Shaping an antibody against a BON domain-containing protein

The starting design is an antibody Fv whose heavy and light chains lie across a helix and a neighboring strand of the target, a BON domain-containing protein from Aquitalea sp. LB_tupeE. The structures are predicted, and each change in binding reflects how a model scores the interface rather than any measurement.

Target: MGSHAIIAHAEDAPVSDEQLASNVKNALDSDPELKALNLHVVSKKQEVTIDGKMTDDQQMYKAGVIAEKVPGVKFVINNMNM

Starting design: VH: EVQLQQSGTVLARPGTSVKMSCKASGYTFTNAFMHWVKQRPGQGLEWIGSINPKNGVTNYKQKFKGKAKLTAVTSASTAYMEVNSLTNEDSAVYYCTRTRASGALKYWGQGTLVTVSA VL: DIQMTQTTSSLSASLGDRVTIGCRASQDIRGFLNWYQQKPDGAVRLLIYYENLLASGVPSRFSGSGSGTHFSLTISNLEQEDIGTYFCHQNYLSPLTFGSGTKLEIK

The two are predicted to dock like this:
Amino acid sequence: MGSHAIIAHAEDAPVSDEQLASNVKNALDSDPELKALNLHVVSKKQEVTIDGKMTDDQQMYKAGVIAEKVPGVKFVINNMNM
Amino acid sequence: EVQLQQSGTVLARPGTSVKMSCKASGYTFTNAFMHWVKQRPGQGLEWIGSINPKNGVTNYKQKFKGKAKLTAVTSASTAYMEVNSLTNEDSAVYYCTRTRASGALKYWGQGTLVTVSA
Amino acid sequence: DIQMTQTTSSLSASLGDRVTIGCRASQDIRGFLNWYQQKPDGAVRLLIYYENLLASGVPSRFSGSGSGTHFSLTISNLEQEDIGTYFCHQNYLSPLTFGSGTKLEIK
Repeated sequence: MGSHAIIAHAEDAPVSDEQLASNVKNALDSDPELKALNLHVVSKKQEVTIDGKMTDDQQMYKAGVIAEKVPGVKFVINNMNM
Repeated sequence: EVQLQQSGTVLARPGTSVKMSCKASGYTFTNAFMHWVKQRPGQGLEWIGSINPKNGVTNYKQKFKGKAKLTAVTSASTAYMEVNSLTNEDSAVYYCTRTRASGALKYWGQGTLVTVSA
Repeated sequence: DIQMTQTTSSLSASLGDRVTIGCRASQDIRGFLNWYQQKPDGAVRLLIYYENLLASGVPSRFSGSGSGTHFSLTISNLEQEDIGTYFCHQNYLSPLTFGSGTKLEIK
């Protein structure tokens, strides 16, 4: 009898930074206001950076809320500016 | 783990200044805004202002413009607040706190007690 | 400036109770409403952000609700550790503002 360790689910597999950035971009694009801003998203070691122009601070905060909820995101760096 | 360690209690005389510190660890200091919050004894929380450590840009509540000065030293991962021309109304606990990207104040320092007395 | 009003300054409840703490904004804040707990020793933690999202590490007995200008924090199954003062906070417009707080005591 070997180790009968916990069986991992396929949906529990680590998400690459490339896939994570795509997932965050898709989540941001589900909001019509944020989609219109055409935001740029990168991920490095699950730290997600959002770049782009905005017309008011609430767009930055809303983008932060959405990005922080995406599974696998460790930290969000919000570089949006006017 | 994110930690914000604030400088110790200050006993100060009216008309002087105090400069307090907030040392950050557990994250890249320039990746989040630092905010400062005042709480007078038995009172609620009052936002003072914020600084973006990446570029030094500040935003102050109007009543604190010219009264409080926020700075950051990135090489030391430390934010500072200086409060000048102290009066009894400046006796308070001062918190530093770091936002999440949502703008919510997720991580809080332990507070710095400032007591101003003649 | 956006005024945040918590009309109840203190309340007393029993272990196991469900309590609701209200907060009103002086204008629409588009859901940019957060809740904080301050323990008796002064420690502050974020409970709820963006009106109804639970912060990580916060027990699920805490929940937020509301719309537009009226917001509530609900604590179900009240525990001894829930003693403290609860503040609402808006981050919709600068200056950021807090409600005056609601002190919760366990009787």

Numbering runs sequentially along each chain. Antibody residues are labeled heavy or light, and the rest belong to the target. The light chain covers the helix: light Y92 rests on Q58, light F32 on Q58, Y61 and K62, light Y50 on V65, and light L53 on K69. Light R30 forms a salt bridge with E33 but lies near the like charge of K62.

The heavy chain spans helix and strand. In CDR-H3, heavy R98 lies against F75, heavy R100 forms a salt bridge with E68, and heavy S102 meets V65. Heavy A101 sits against G64 and V76, with a backbone hydrogen bond to E68. Further along, heavy N31 touches I77 and heavy K54 hydrogen-bonds to N79.

Trial 1, heavy K54V + light L93R, leaves predicted binding about the same. Valine cannot keep the lysine's hydrogen bond to N79, and the arginine only grazes Q58, where leucine had no lasting contact. The bond to N79 seems dispensable, unless the swaps offset each other. The starting design stays.

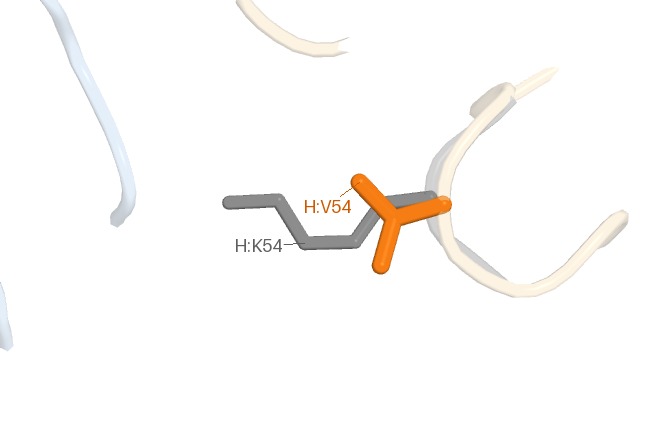
Heavy K54V, with the old binder laid onto the new pose, the old side chain gray and the new orange; target residues, blue in these close-ups, are too distant to be drawn. Dashes in these pictures mark polar contacts in a single prediction; a bond that most other predictions lack is treated as absent in the text.

Trial 2, heavy A32P + light L53F, is also level by the score. Neither alanine nor proline at heavy 32 holds a contact with the target. At light 53, phenylalanine lies against K69 as leucine does, so the extra bulk appears to add little. Neither swap is kept.

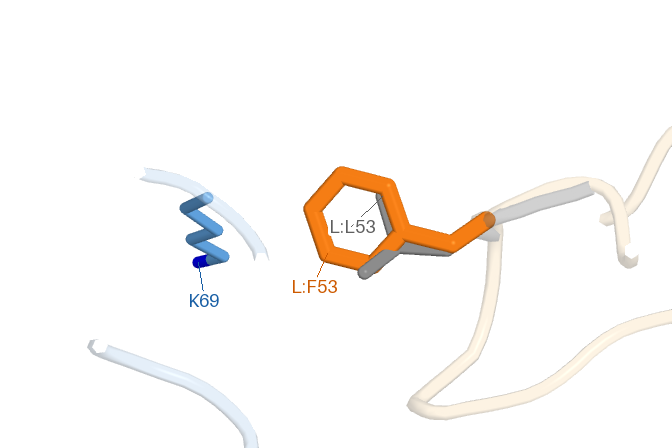
Light L53F beside target K69, with the old binder laid onto the new pose.

Trial 3, heavy N31H + heavy A32F + light L93G, is predicted to strengthen binding. Histidine keeps the contact with I77, and light 93 remains out of contact. The new feature is heavy F32, which reaches F75 where alanine touched nothing. Pairing two aromatic rings buries nonpolar surface and is a plausible source of the gain, although no swap is tested alone. All three enter the best design so far.

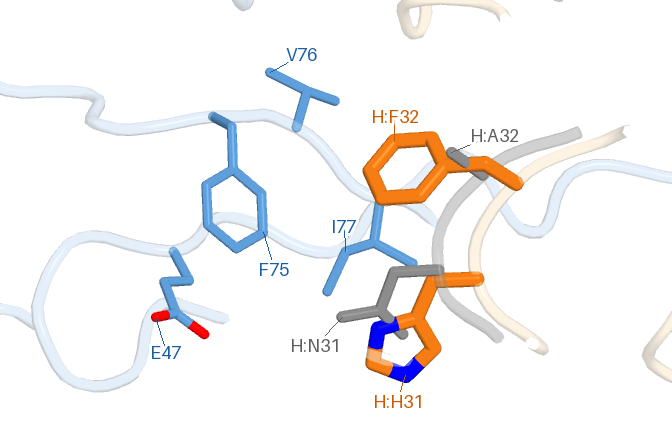
Heavy N31H and heavy A32F near target E47, F75, V76 and I77.

In trial 4, heavy R100A + light Y92T is expected to give a stronger binder. Alanine gives up the salt bridge and barely reaches E68. Threonine keeps a backbone hydrogen bond to Q58 and trades the tyrosine's packing for another hydrogen bond. Elsewhere, heavy F32 gains contact with V76, heavy A101 settles against G64, and light R30 bonds to Q58. An exposed salt bridge often earns little because water competes for both charges, and removing the arginine may let the loop sit closer. Both swaps are carried forward.

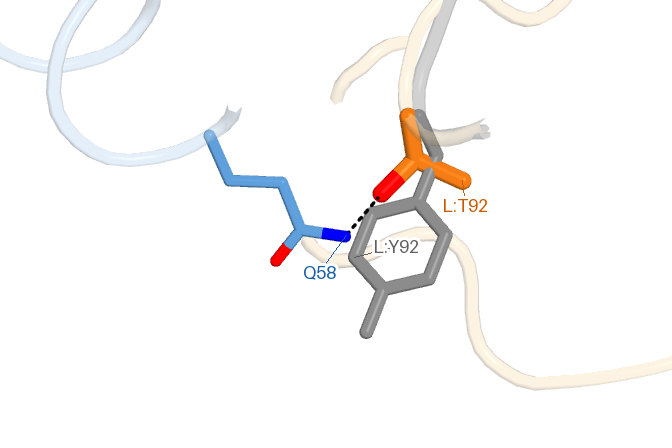
Light Y92T next to target Q58.

Trial 5, light G31L + light L96W, is predicted to stabilize the complex. Light 31 makes no steady contact before or after, but tryptophan at light 96 reaches Y61, which leucine did not. The large ring probably helps by covering this tyrosine. Light T92 exchanges its extra hydrogen bond for packing on Q58, while heavy F32 loses V76 and light F32 loses K62. This variant becomes the best design so far.

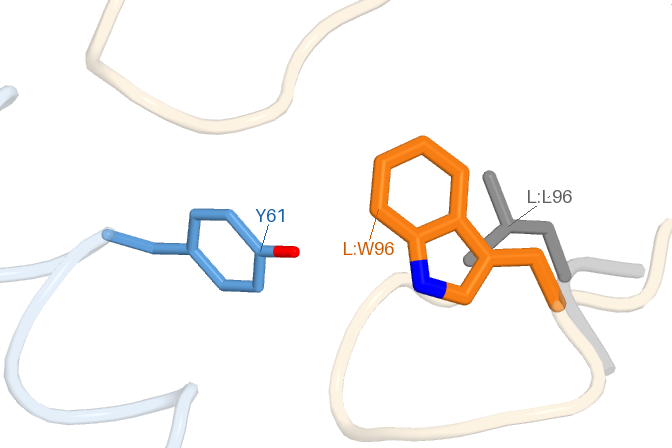
Light L96W beside target Y61.

Trial 6, heavy H31K + heavy S102K + light T92R, is predicted to weaken binding sharply. No reliable pose emerges, so the new contacts are unknown. The swaps put long, positive side chains where histidine met I77, serine skimmed the helix from Y61 to E68, and threonine met Q58. Crowding near the helix is one possible cause. The swaps are dropped.

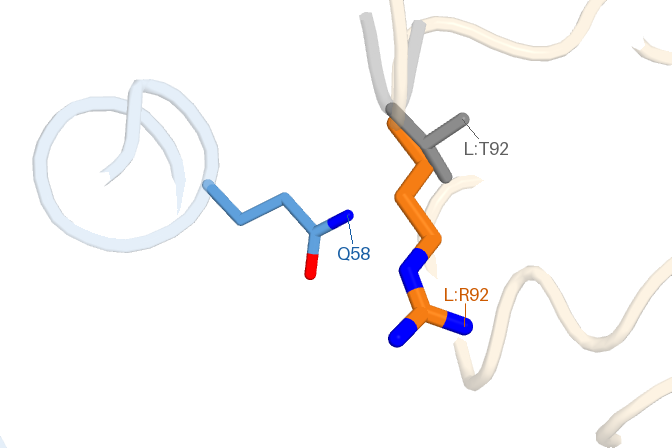
Light T92R near target Q58, with the variant laid onto the earlier design's pose.

Trial 7, heavy F32L + light R30K + light L53M, is inferior by the score. Leucine still touches F75, lysine keeps the bond to Q58 without the close approach to K62, and methionine lies more fully on K69. Heavy H31 also gains F75, and light Y49 gains V65. These contacts do not explain the decline, though leucine may cover F75 less well than a flat ring. The best design so far is unchanged.

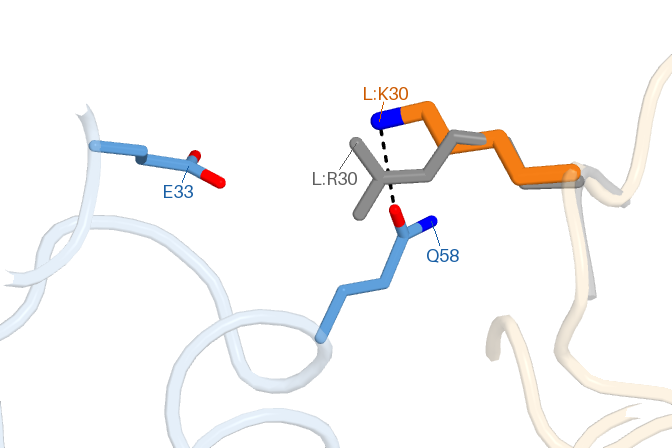
Light R30K with target E33 and Q58.

With trial 8, heavy F32K + light L53M, the design is expected to be a much weaker binder. Methionine again rests on K69, and heavy A101 gains packing on E68. The lysine lies along F75 and hydrogen-bonds to the backbone of V76. Since the methionine is shared with the milder loss in trial 7, suspicion falls on placing a charge against the nonpolar strand surface, a cost that one hydrogen bond may not repay. Neither swap is retained.

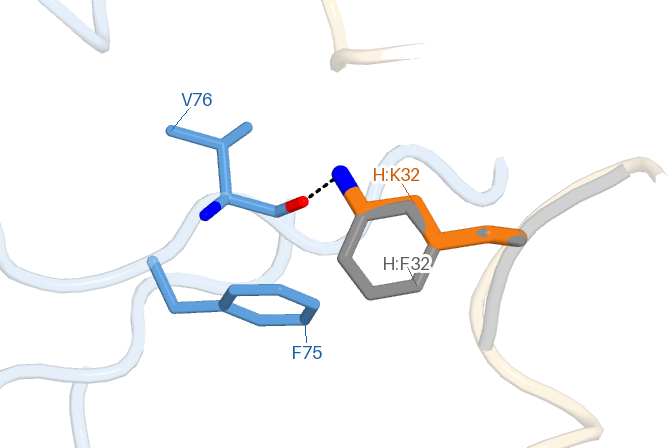
Heavy F32K against target F75 and V76.

Trial 9, heavy F29L + heavy T99A + light T92Y, is superior by the score. The restored tyrosine has the same backbone bond and packing with Q58 as threonine, and neither heavy position has a steady target contact before or after. The contacts leave the gain unexplained; the heavy swaps might adjust the shape of their loops. The result also cautions against crediting threonine for trial 4. All three swaps join the best design so far.

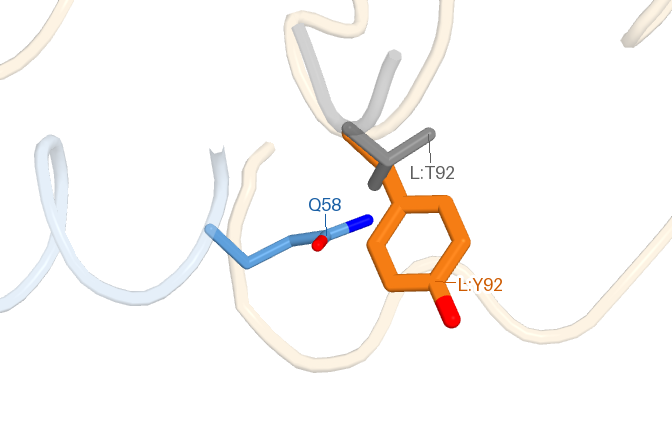
Light T92Y beside target Q58.

Trial 10, heavy A101E + light Y92A, is predicted to destabilize the complex severely, and the model finds no dependable pose. Heavy A101 had fitted against V76 with its backbone bonded to E68. Glutamate there would bring both bulk and a negative charge next to E68, while alanine at light 92 removes the ring that covered Q58. Either could matter, and both are discarded.

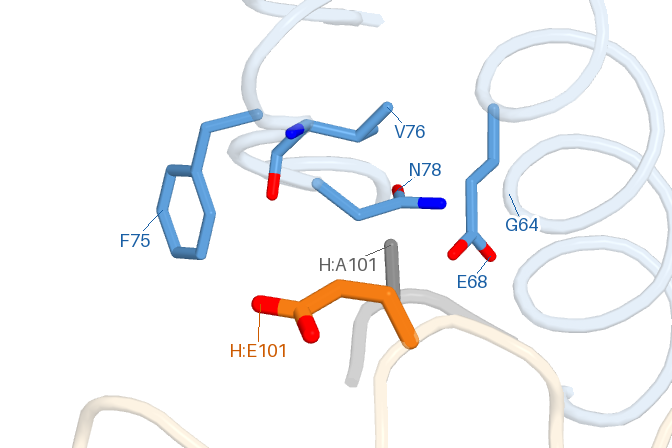
Heavy A101E among target G64, E68, F75, V76 and N78.

Trial 11, heavy H31K + heavy F32Y + heavy A100G, is far inferior by the score. Lysine keeps I77 and adds a salt bridge to E47, and glycine, like alanine, only brushes E68. Tyrosine hydrogen-bonds to the backbone of V76 but gives up the packing on F75. Heavy A101 gains G64, and heavy K54 loses N79. The new polar bonds seem a poor exchange for the aromatic contact, though glycine may also loosen CDR-H3. The variant is set aside.

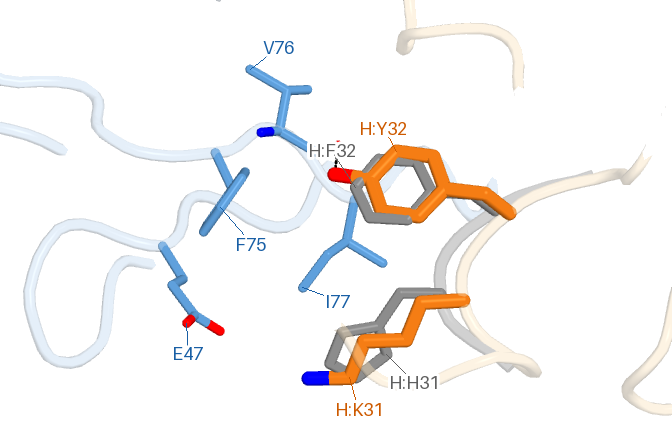
Heavy H31K and heavy F32Y with target E47, F75, V76 and I77.

In trial 12, light F32Q + light Y50M is expected to make a far weaker binder. Phenylalanine had covered Q58 and Y61, whereas glutamine hardly reaches Y61. Methionine keeps the tyrosine's contact with V65. Heavy K54 loses its bond to N79, and light R30 moves away from K62. The lost aromatic cover on the helix is the likeliest cause, and the swaps are not kept.

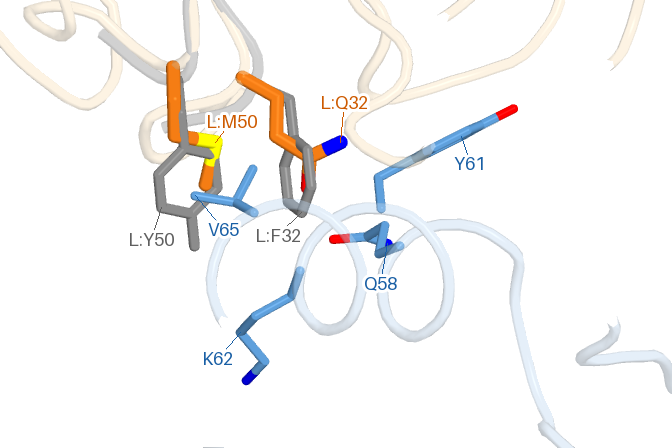
Light F32Q and light Y50M facing target Q58, Y61, K62 and V65.

Trial 13, heavy H31S + heavy A101K + heavy S102H, greatly weakens predicted binding and yields no trustworthy pose. Serine shortens the side chain that met I77, while the other swaps enlarge the tip of CDR-H3, which sat against V76 and V65. Lysine at heavy 101 fares badly in this set, as glutamate did in trial 10, which suggests a problem of size more than sign of charge. None is carried forward.

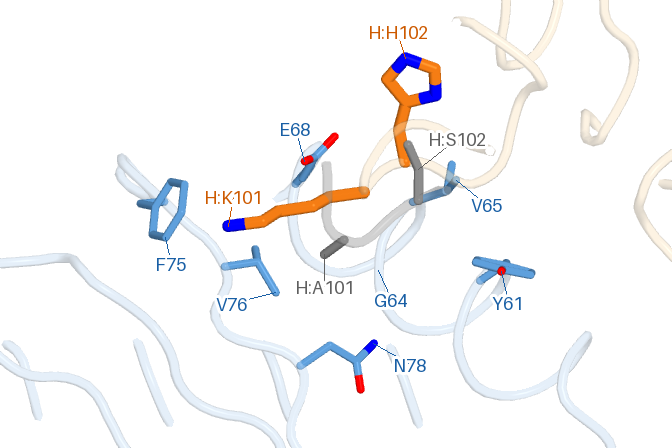
Heavy A101K and heavy S102H near target Y61, G64, V65, E68 and V76.

Trial 14, heavy S102E + light W96F, is predicted to be strongly destabilizing, and the antibody adopts a different pose. Glutamate only skims Y61 and V65, where serine sat against V65. Phenylalanine at light 96 meets D56 and Q58 instead of Y61. A bulkier, charged loop tip and a smaller ring could each unseat the helix. The best design so far stands.

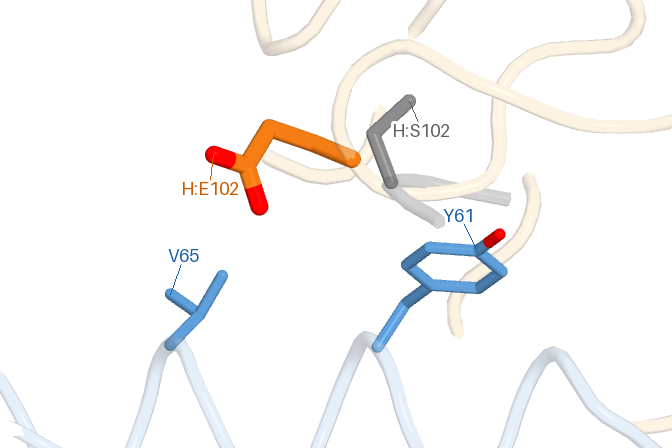
Heavy S102E near target Y61 and V65, with the old binder laid onto the new pose.

Trial 15, heavy G103R + light Y92Q, is expected to be a much weaker binder. Glycine had barely met Y61; arginine lies against it, hydrogen-bonds to it and forms a salt bridge with D57. Heavy S102 also gains bonds to E68, and light R30 leaves K62. However, light W96 loses Y61, heavy K54 loses N79, and glutamine at light 92 keeps only the backbone bond to Q58. The arginine may displace the tryptophan, exchanging useful packing for less valuable polar contacts. Both swaps are dropped.

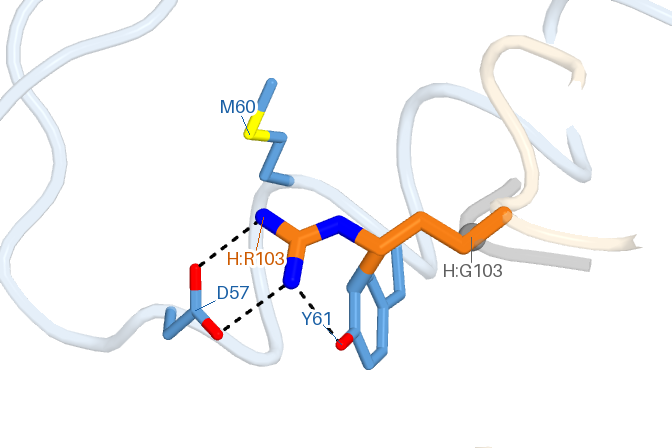
Heavy G103R with target D57, M60 and Y61.

Trial 16, heavy H31I + light F32E + light Y49D, scores as far inferior, with no reliable pose. Isoleucine replaces the histidine on I77, and acids replace two rings: light F32 on Q58 and Y61, and framework residue light Y49 at the edge of V65 and E68. Lost packing and repulsion from E68 are plausible causes. The swaps are not retained.

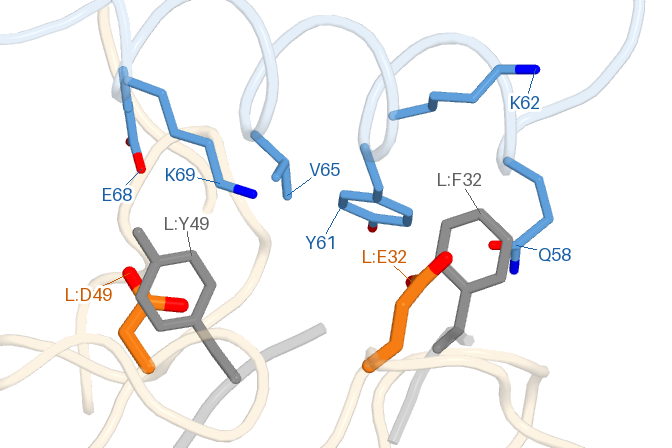
Light F32E and light Y49D along target Q58, Y61, K62, V65, E68 and K69.

Trial 17, heavy F32Y + heavy A101T + light R30G, is predicted to weaken binding by a large margin. Tyrosine makes only glancing contact with F75 and V76. Threonine keeps V76 but loses the backbone bond to E68, and heavy S102 comes off V65. Glycine removes the positive charge near K62 and makes no contact, while light Y49 gains a bond to E68. Even modest additions at heavy 32 and 101 appear to disturb the fit, though their effects cannot be separated. This variant is also set aside.

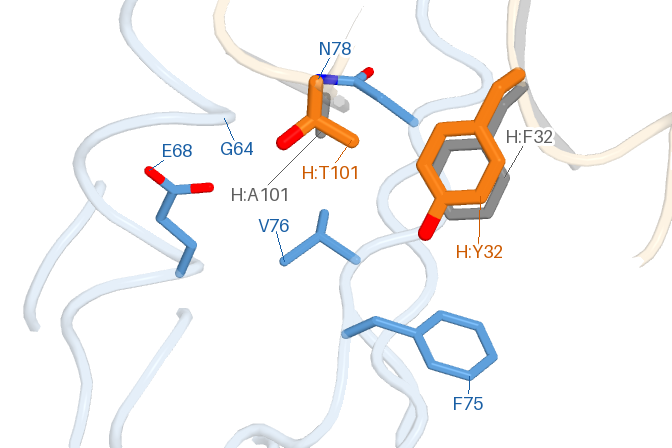
Heavy A101T and heavy F32Y near target G64, E68, F75, V76 and N78.

The best design overall comes from trial 9. It has a confidently predicted interface and is expected to be a much stronger binder than the start. It carries heavy F29L + N31H + A32F + T99A + R100A and light G31L + L93G + L96W, with light 92 back at tyrosine.

Final design: VH: EVQLQQSGTVLARPGTSVKMSCKASGYTLTHFFMHWVKQRPGQGLEWIGSINPKNGVTNYKQKFKGKAKLTAVTSASTAYMEVNSLTNEDSAVYYCTRAAASGALKYWGQGTLVTVSA VL: DIQMTQTTSSLSASLGDRVTIGCRASQDIRLFLNWYQQKPDGAVRLLIYYENLLASGVPSRFSGSGSGTHFSLTISNLEQEDIGTYFCHQNYGSPWTFGSGTKLEIK

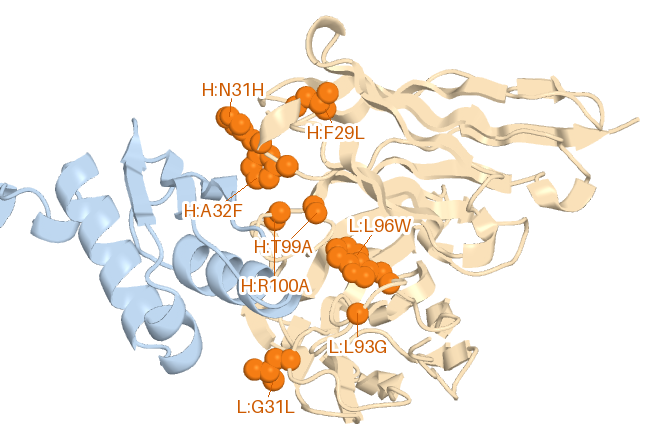
The whole final complex, with the target pale blue, the binder pale orange and the side chains that differ from the start as orange spheres.

The predictions favor aromatic cover on both the strand and the helix, with the caution that every trial changes several residues together. On the strand, they favor phenylalanine at heavy 32 against F75, beside heavy H31 on I77; variants with leucine, lysine or tyrosine at heavy 32 all fall behind. On the helix, they favor light F32 and light W96 on Y61, with light Y50 on V65 and a nonpolar residue at light 53 near K69. Tyrosine or threonine at light 92 serves against Q58.

Between these patches, the predictions favor a compact CDR-H3 tip: heavy A101 on V76 with its backbone bonded to E68, followed by heavy S102 and G103. They disfavor bulk or charge at that tip, and polar replacements for the contacting rings. The original salt bridge to E68 appears unnecessary, and new ones to E47 or D57 do not rescue designs that lose their aromatic packing.